Designing a minibinder against dimethylsulfoniopropionate lyase DddW

The site on DddW, a dimethylsulfoniopropionate lyase from Rhodobacterales, poses a problem of mixed chemistry. Much of it is loop, with acidic residues lying beside glycines and a few hydrophobic side chains. A binder must cover the nonpolar surface while compensating any polar groups it takes out of water.

Target sequence, which may be one domain of the enzyme: MPMTQLNDYVVQQDFAPAAANDNPAGFVVALDDQPIEGGFDPAFGDVTWQTLISRDRTPSNGVVLGVANFPAHGVLHLHRHTPPEFYFGLSGSGTVMLDGQPVEILPGVAVFIPSNTEHGVTAGPEGLAFAYGFGEDAFSDIEYRFSAAQ

Starting minibinder, 91 residues: NKFADVEEFRRLLEREVEAARDLSENPEEVERALERMAEIVRAQPSATRRAMIKSFLYGVRQLQRRYADDPVVNRVLQRVIDFLEEEEAKQ

All structures and outcomes here are computed, so each comparison rests on a prediction and not on an assay. Each round edits the incumbent, the best design so far. The first incumbent is the starting design, which cannot be placed on the target with confidence.

Round 1. Changing binder phenylalanine 3 to isoleucine is predicted to strengthen binding greatly. The binder now takes a defined position, with Ile3, in helix 1, against target Asn69. With no reliable earlier structure to compare, this contact does not explain so large a gain. The variant becomes the incumbent.

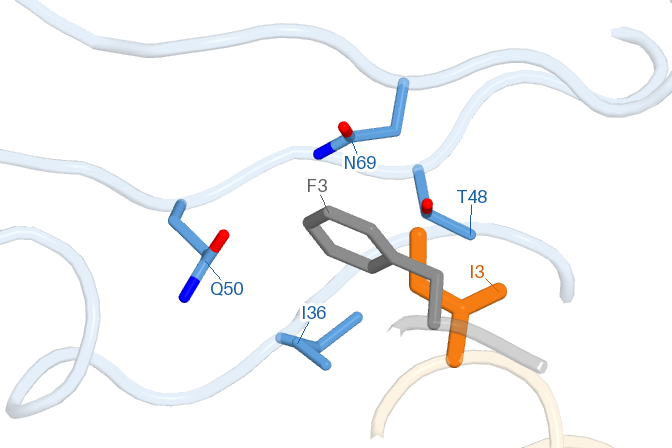
Phenylalanine 3 to isoleucine near target Ile36 and Asn69, with the old side chain gray, the new one orange and target residues blue. The close-ups each come from a single predicted structure, whose polar contacts are dashed; the text follows the consensus of the predictions, so the two can differ.

Round 2. With glycine 59 to methionine, the modelled interface deteriorates sharply. Gly59, in helix 3, only grazes target Phe40, and the variant has no dependable placement. A long side chain probably finds no room where the helix passes this ring, and glycine stays.

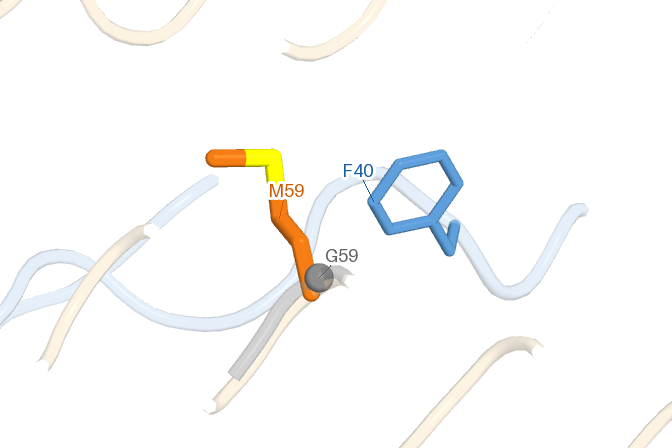
Glycine 59 to methionine, beside target Phe40.

Round 3. The variant carrying methionine 52 to leucine is predicted to bind far worse. Met52, in helix 3, brushes target Ile36, whereas leucine keeps no lasting contact. The branched side chain may lack methionine's reach, although so light a contact hardly accounts for the loss. The edit is dropped.

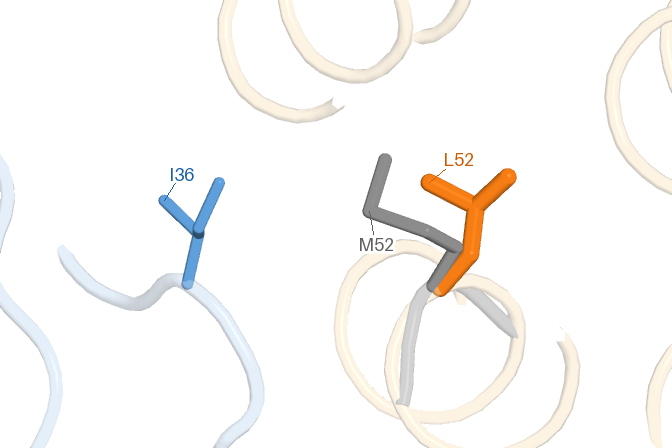
Methionine 52 to leucine, beside target Ile36.

Round 4. Together, alanine 51 to methionine, serine 55 to glycine and tyrosine 58 to histidine are predicted to weaken binding greatly. In the incumbent's helix 3, Ala51 rests on target Asp33, and Ser55 lies against target Ile36 and hydrogen-bonds to its backbone. Tyr58 covers target Glu37, Gly38 and Phe40 and hydrogen-bonds to the Gly38 backbone. The variant cannot be positioned reliably and is discarded, with no single edit identifiable as the cause.

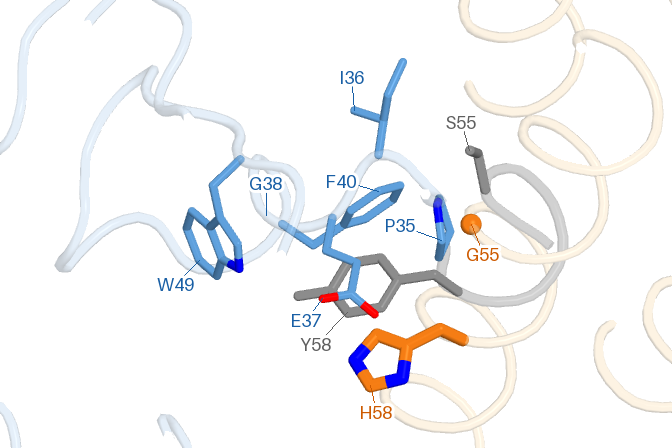
Tyrosine 58 to histidine and serine 55 to glycine, overlaid on the incumbent's pose near target Ile36, Gly38 and Phe40.

Round 5. Tyrosine 58 to glutamate makes the modelled interface deteriorate severely. No trustworthy pose remains, plausibly because the edit removes the ring covering the target loop and brings a negative charge near target Glu37. The incumbent stands.

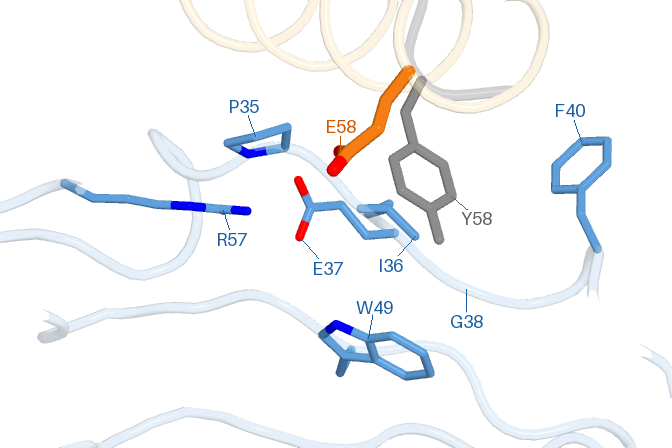
Tyrosine 58 to glutamate, overlaid on the incumbent's pose near target Glu37, Gly38 and Phe40.

Round 6. With serine 55 to alanine, the design is predicted to bind far worse. Alanine suits a helix but lacks the hydroxyl, and the binder's placement becomes uncertain. This suggests that the hydrogen bond to the backbone of target Ile36 is an anchor, and serine is kept.

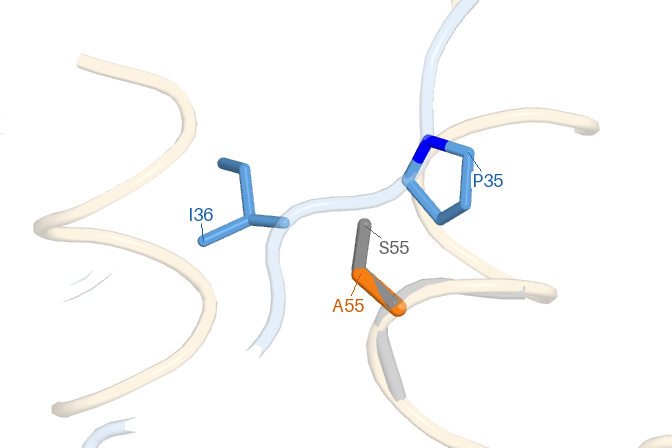
Serine 55 to alanine, overlaid on the incumbent's pose near target Pro35 and Ile36.

Round 7. Arginine 66 to valine leaves predicted binding about the same. Arg66, in helix 3, hydrogen-bonds to the backbone of target Phe40, while valine makes no persistent contact. That bond appears dispensable, perhaps because water replaces it at little cost. The incumbent retains arginine.

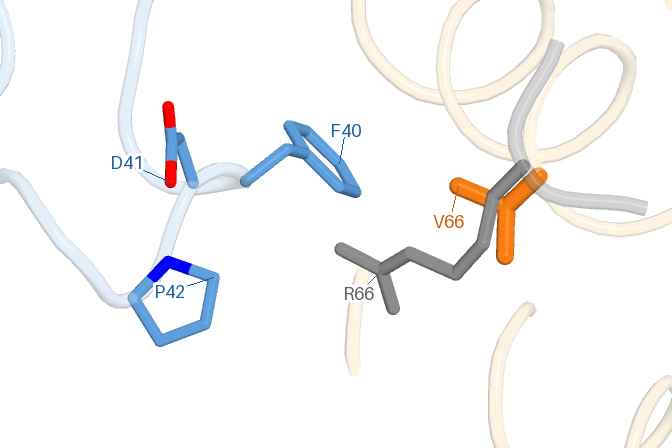
Arginine 66 to valine, near target Phe40, Asp41 and Pro42.

Round 8. Changing tyrosine 58 to valine is predicted to weaken binding greatly. The pose is no longer well defined, and the edit is rejected. Valine is probably too short to span target Glu37, Gly38 and Phe40, and it has no polar group to offer the loop's backbone.

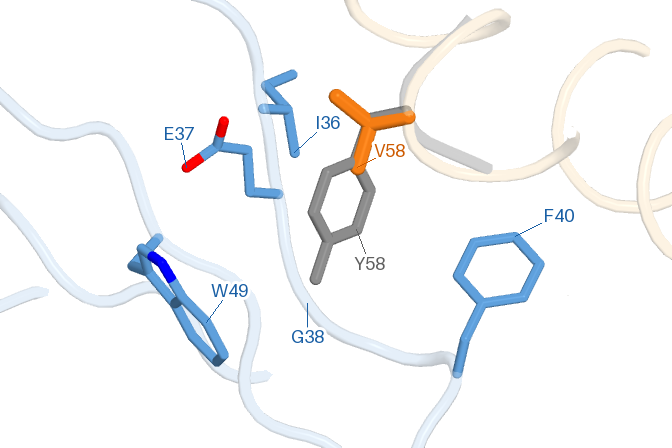
Tyrosine 58 to valine, overlaid on the incumbent's pose near target Glu37, Gly38 and Phe40.

Round 9. After glycine 59 to alanine, the modelled interface deteriorates sharply. As with methionine, the binder finds no settled position. Even a methyl group seems too much beside target Phe40, although alanine normally stabilizes a helix. Glycine remains.

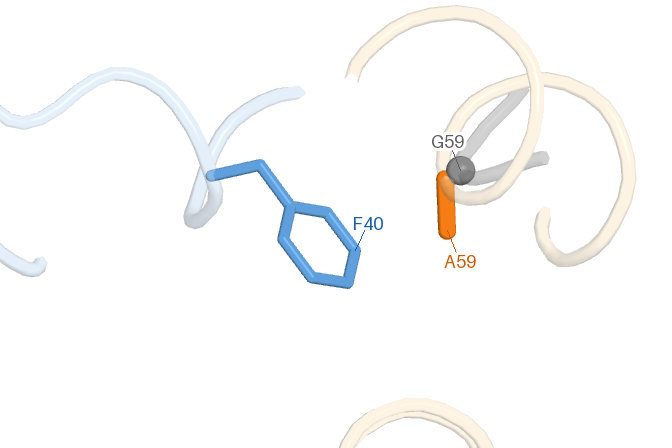
Glycine 59 to alanine, beside target Phe40.

Round 10. A variant combining isoleucine 3 to leucine, glutamine 62 to isoleucine and leucine 63 to alanine is predicted to bind far worse. In the incumbent, Ile3 meets target Asn69, while Gln62 and Leu63 in helix 3 both press against target Phe40. The variant lacks a reliable pose and is set aside. Poorer packing around that ring could be responsible, but the edits are not separated.

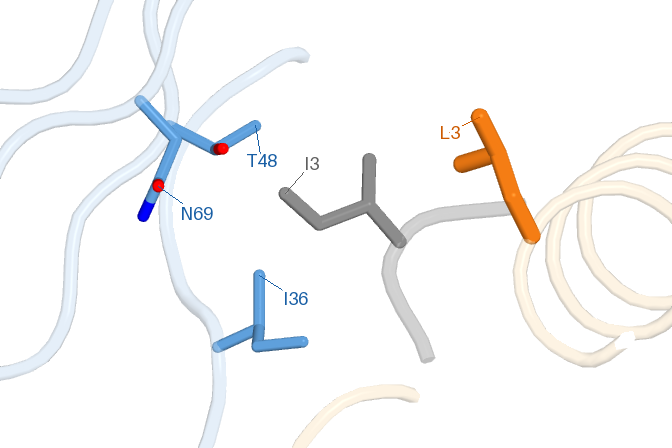
Isoleucine 3 to leucine, overlaid on the incumbent's pose near target Ile36, Thr48 and Asn69.

Round 11. Lysine 2 to threonine is predicted to weaken binding. Lys2, in helix 1, forms a salt bridge with target Asp32, whereas the short, neutral threonine only skims target Ile36. The lost charge pair is the likely cost, and lysine stays.

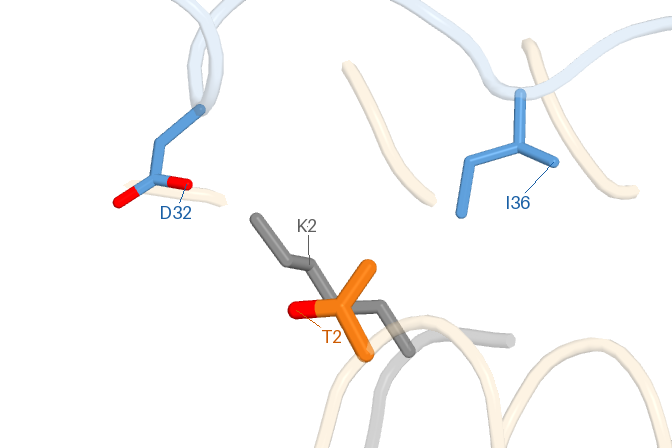
Lysine 2 to threonine, near target Asp32 and Ile36.

Round 12. With threonine 48 to arginine, alanine 51 to isoleucine and lysine 54 to glutamine, the modelled interface deteriorates severely. The incumbent's loop residue Thr48 lightly touches target Asp32, Ala51 sits on target Asp33, and Lys54 lies against target Pro35. The variant has no credible placement and is dropped. Crowding at binder position 51 would also fit round 4, but neither round isolates it.

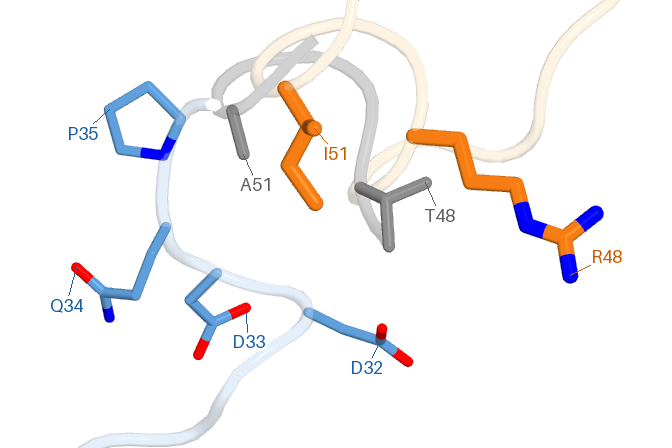
Alanine 51 to isoleucine and threonine 48 to arginine, overlaid on the incumbent's pose near target Asp32, Asp33 and Pro35.

Round 13. The design with tyrosine 58 to arginine is predicted to bind far worse. Arginine could in principle pair with target Glu37, yet the binder loses its defined position. A flexible, charged chain apparently cannot replace a phenol ring lying across the loop, so tyrosine is retained.

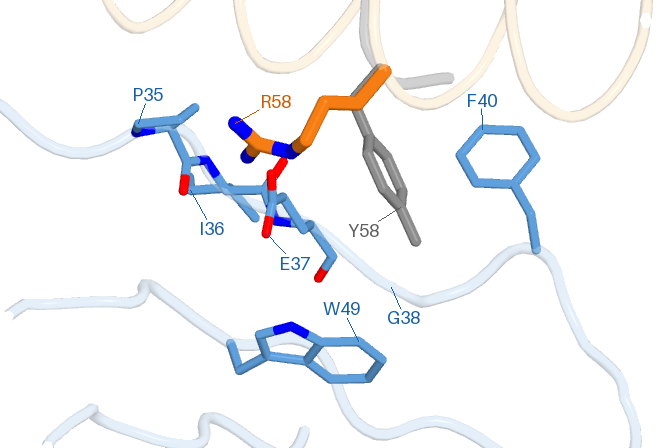
Tyrosine 58 to arginine, overlaid on the incumbent's pose near target Glu37, Gly38 and Phe40.

Round 14. With leucine 63 to tyrosine, the modelled interface improves. Both side chains lie against target Phe40, so the gain may come from a broader, aromatic contact with the same partner. This variant becomes the incumbent.

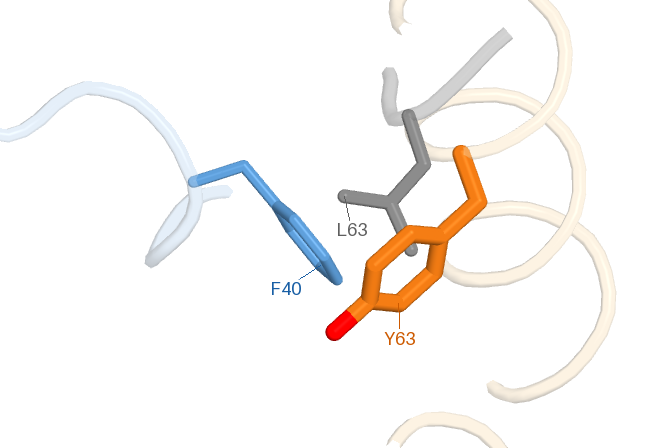
Leucine 63 to tyrosine, beside target Phe40.

Round 15. Changing glutamine 62 to methionine is predicted to weaken binding greatly. Gln62 rests against target Phe40, and the variant cannot be placed with confidence. Methionine usually suits an aromatic neighbour, so the contacts do not explain this result. Glutamine stays.

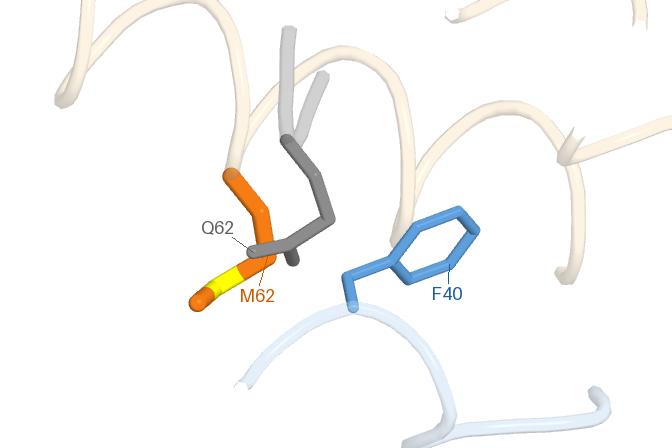
Glutamine 62 to methionine, beside target Phe40.

Round 16. Alanine 47 to histidine makes the modelled interface deteriorate sharply. Ala47, in the loop before helix 3, makes only glancing contact with target Asp33, yet the variant's pose is uncertain. The larger side chain may disturb the binder's own loop. The edit is discarded.

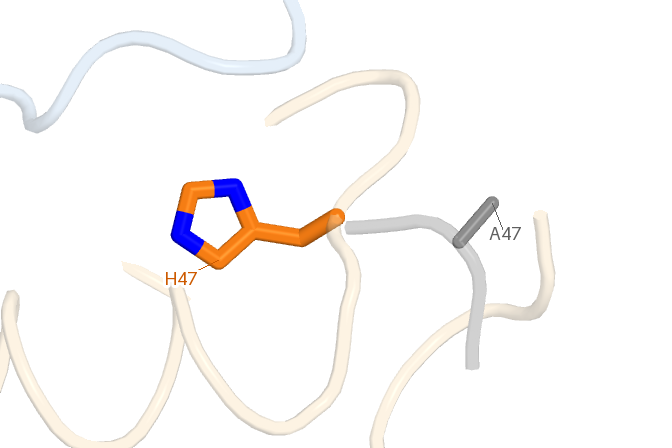
Alanine 47 to histidine, overlaid on the incumbent's pose, with no target residue close enough to draw.

Round 17. A variant combining isoleucine 3 to phenylalanine, aspartate 22 to glycine and lysine 54 to glutamate is predicted to bind better. Phe3 contacts target Ile36 and Asn69, just as the incumbent's Ile3 does, and Glu54 keeps the contact with target Pro35. Position 22, in helix 1, has no lasting target contact before or after, while binder Lys2 gains packing against target Ile36. These small differences do not clearly explain the gain, and no single edit can take the credit. All three are kept, so phenylalanine at position 3 is evidently acceptable in this setting, despite round 1.

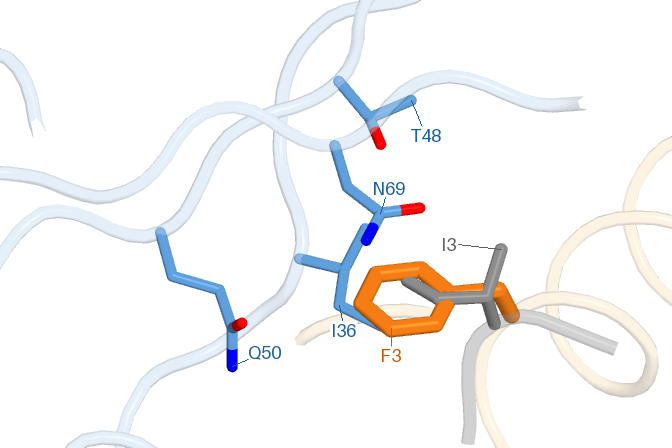
Isoleucine 3 to phenylalanine, near target Ile36, Thr48, Gln50 and Asn69.

The round 17 variant is the best overall. It has a confidently modelled interface and is predicted to bind far better than the start, from which it differs by Gly22, Glu54 and Tyr63.

Final sequence: NKFADVEEFRRLLEREVEAARGLSENPEEVERALERMAEIVRAQPSATRRAMIESFLYGVRQYQRRYADDPVVNRVLQRVIDFLEEEEAKQ

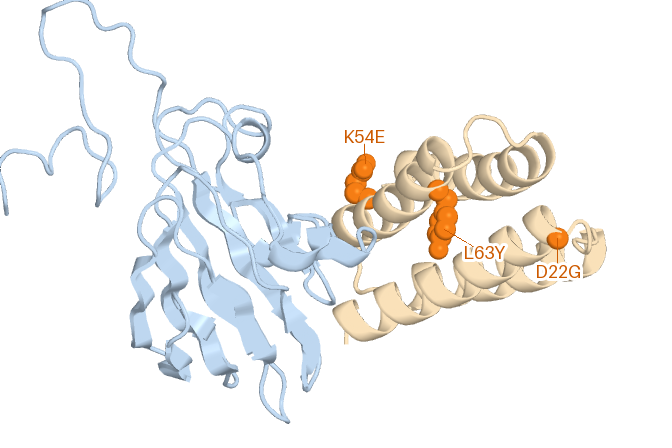
The final complex, with the target pale blue, the binder pale orange and side chains that differ from the start as orange spheres.

The predictions favor a binder that lays helix 3 along the target loop from Pro35 to Phe40. Binder Ser55 and Tyr58 carry the centre, combining packing with hydrogen bonds to the loop's backbone. Around target Phe40, the preferred binder residues are glycine at 59, glutamine at 62 and an aromatic tyrosine at 63. Helix 1 supplies a positive charge at position 2 for target Asp32 and a hydrophobic residue at 3, whose best identity seems to depend on the rest of the sequence. Binder Val6 also meets target Ile36, and binder Arg10 engages target Gly38 and Phe40, though neither is tested by an edit.

On the binder, the predictions argue against adding bulk at 59, removing the hydroxyl at 55, or exchanging Tyr58 for a charged or small aliphatic residue. They also disfavor histidine at 47, leucine at 52 and methionine at 62, whereas the hydrogen bond from Arg66 appears optional.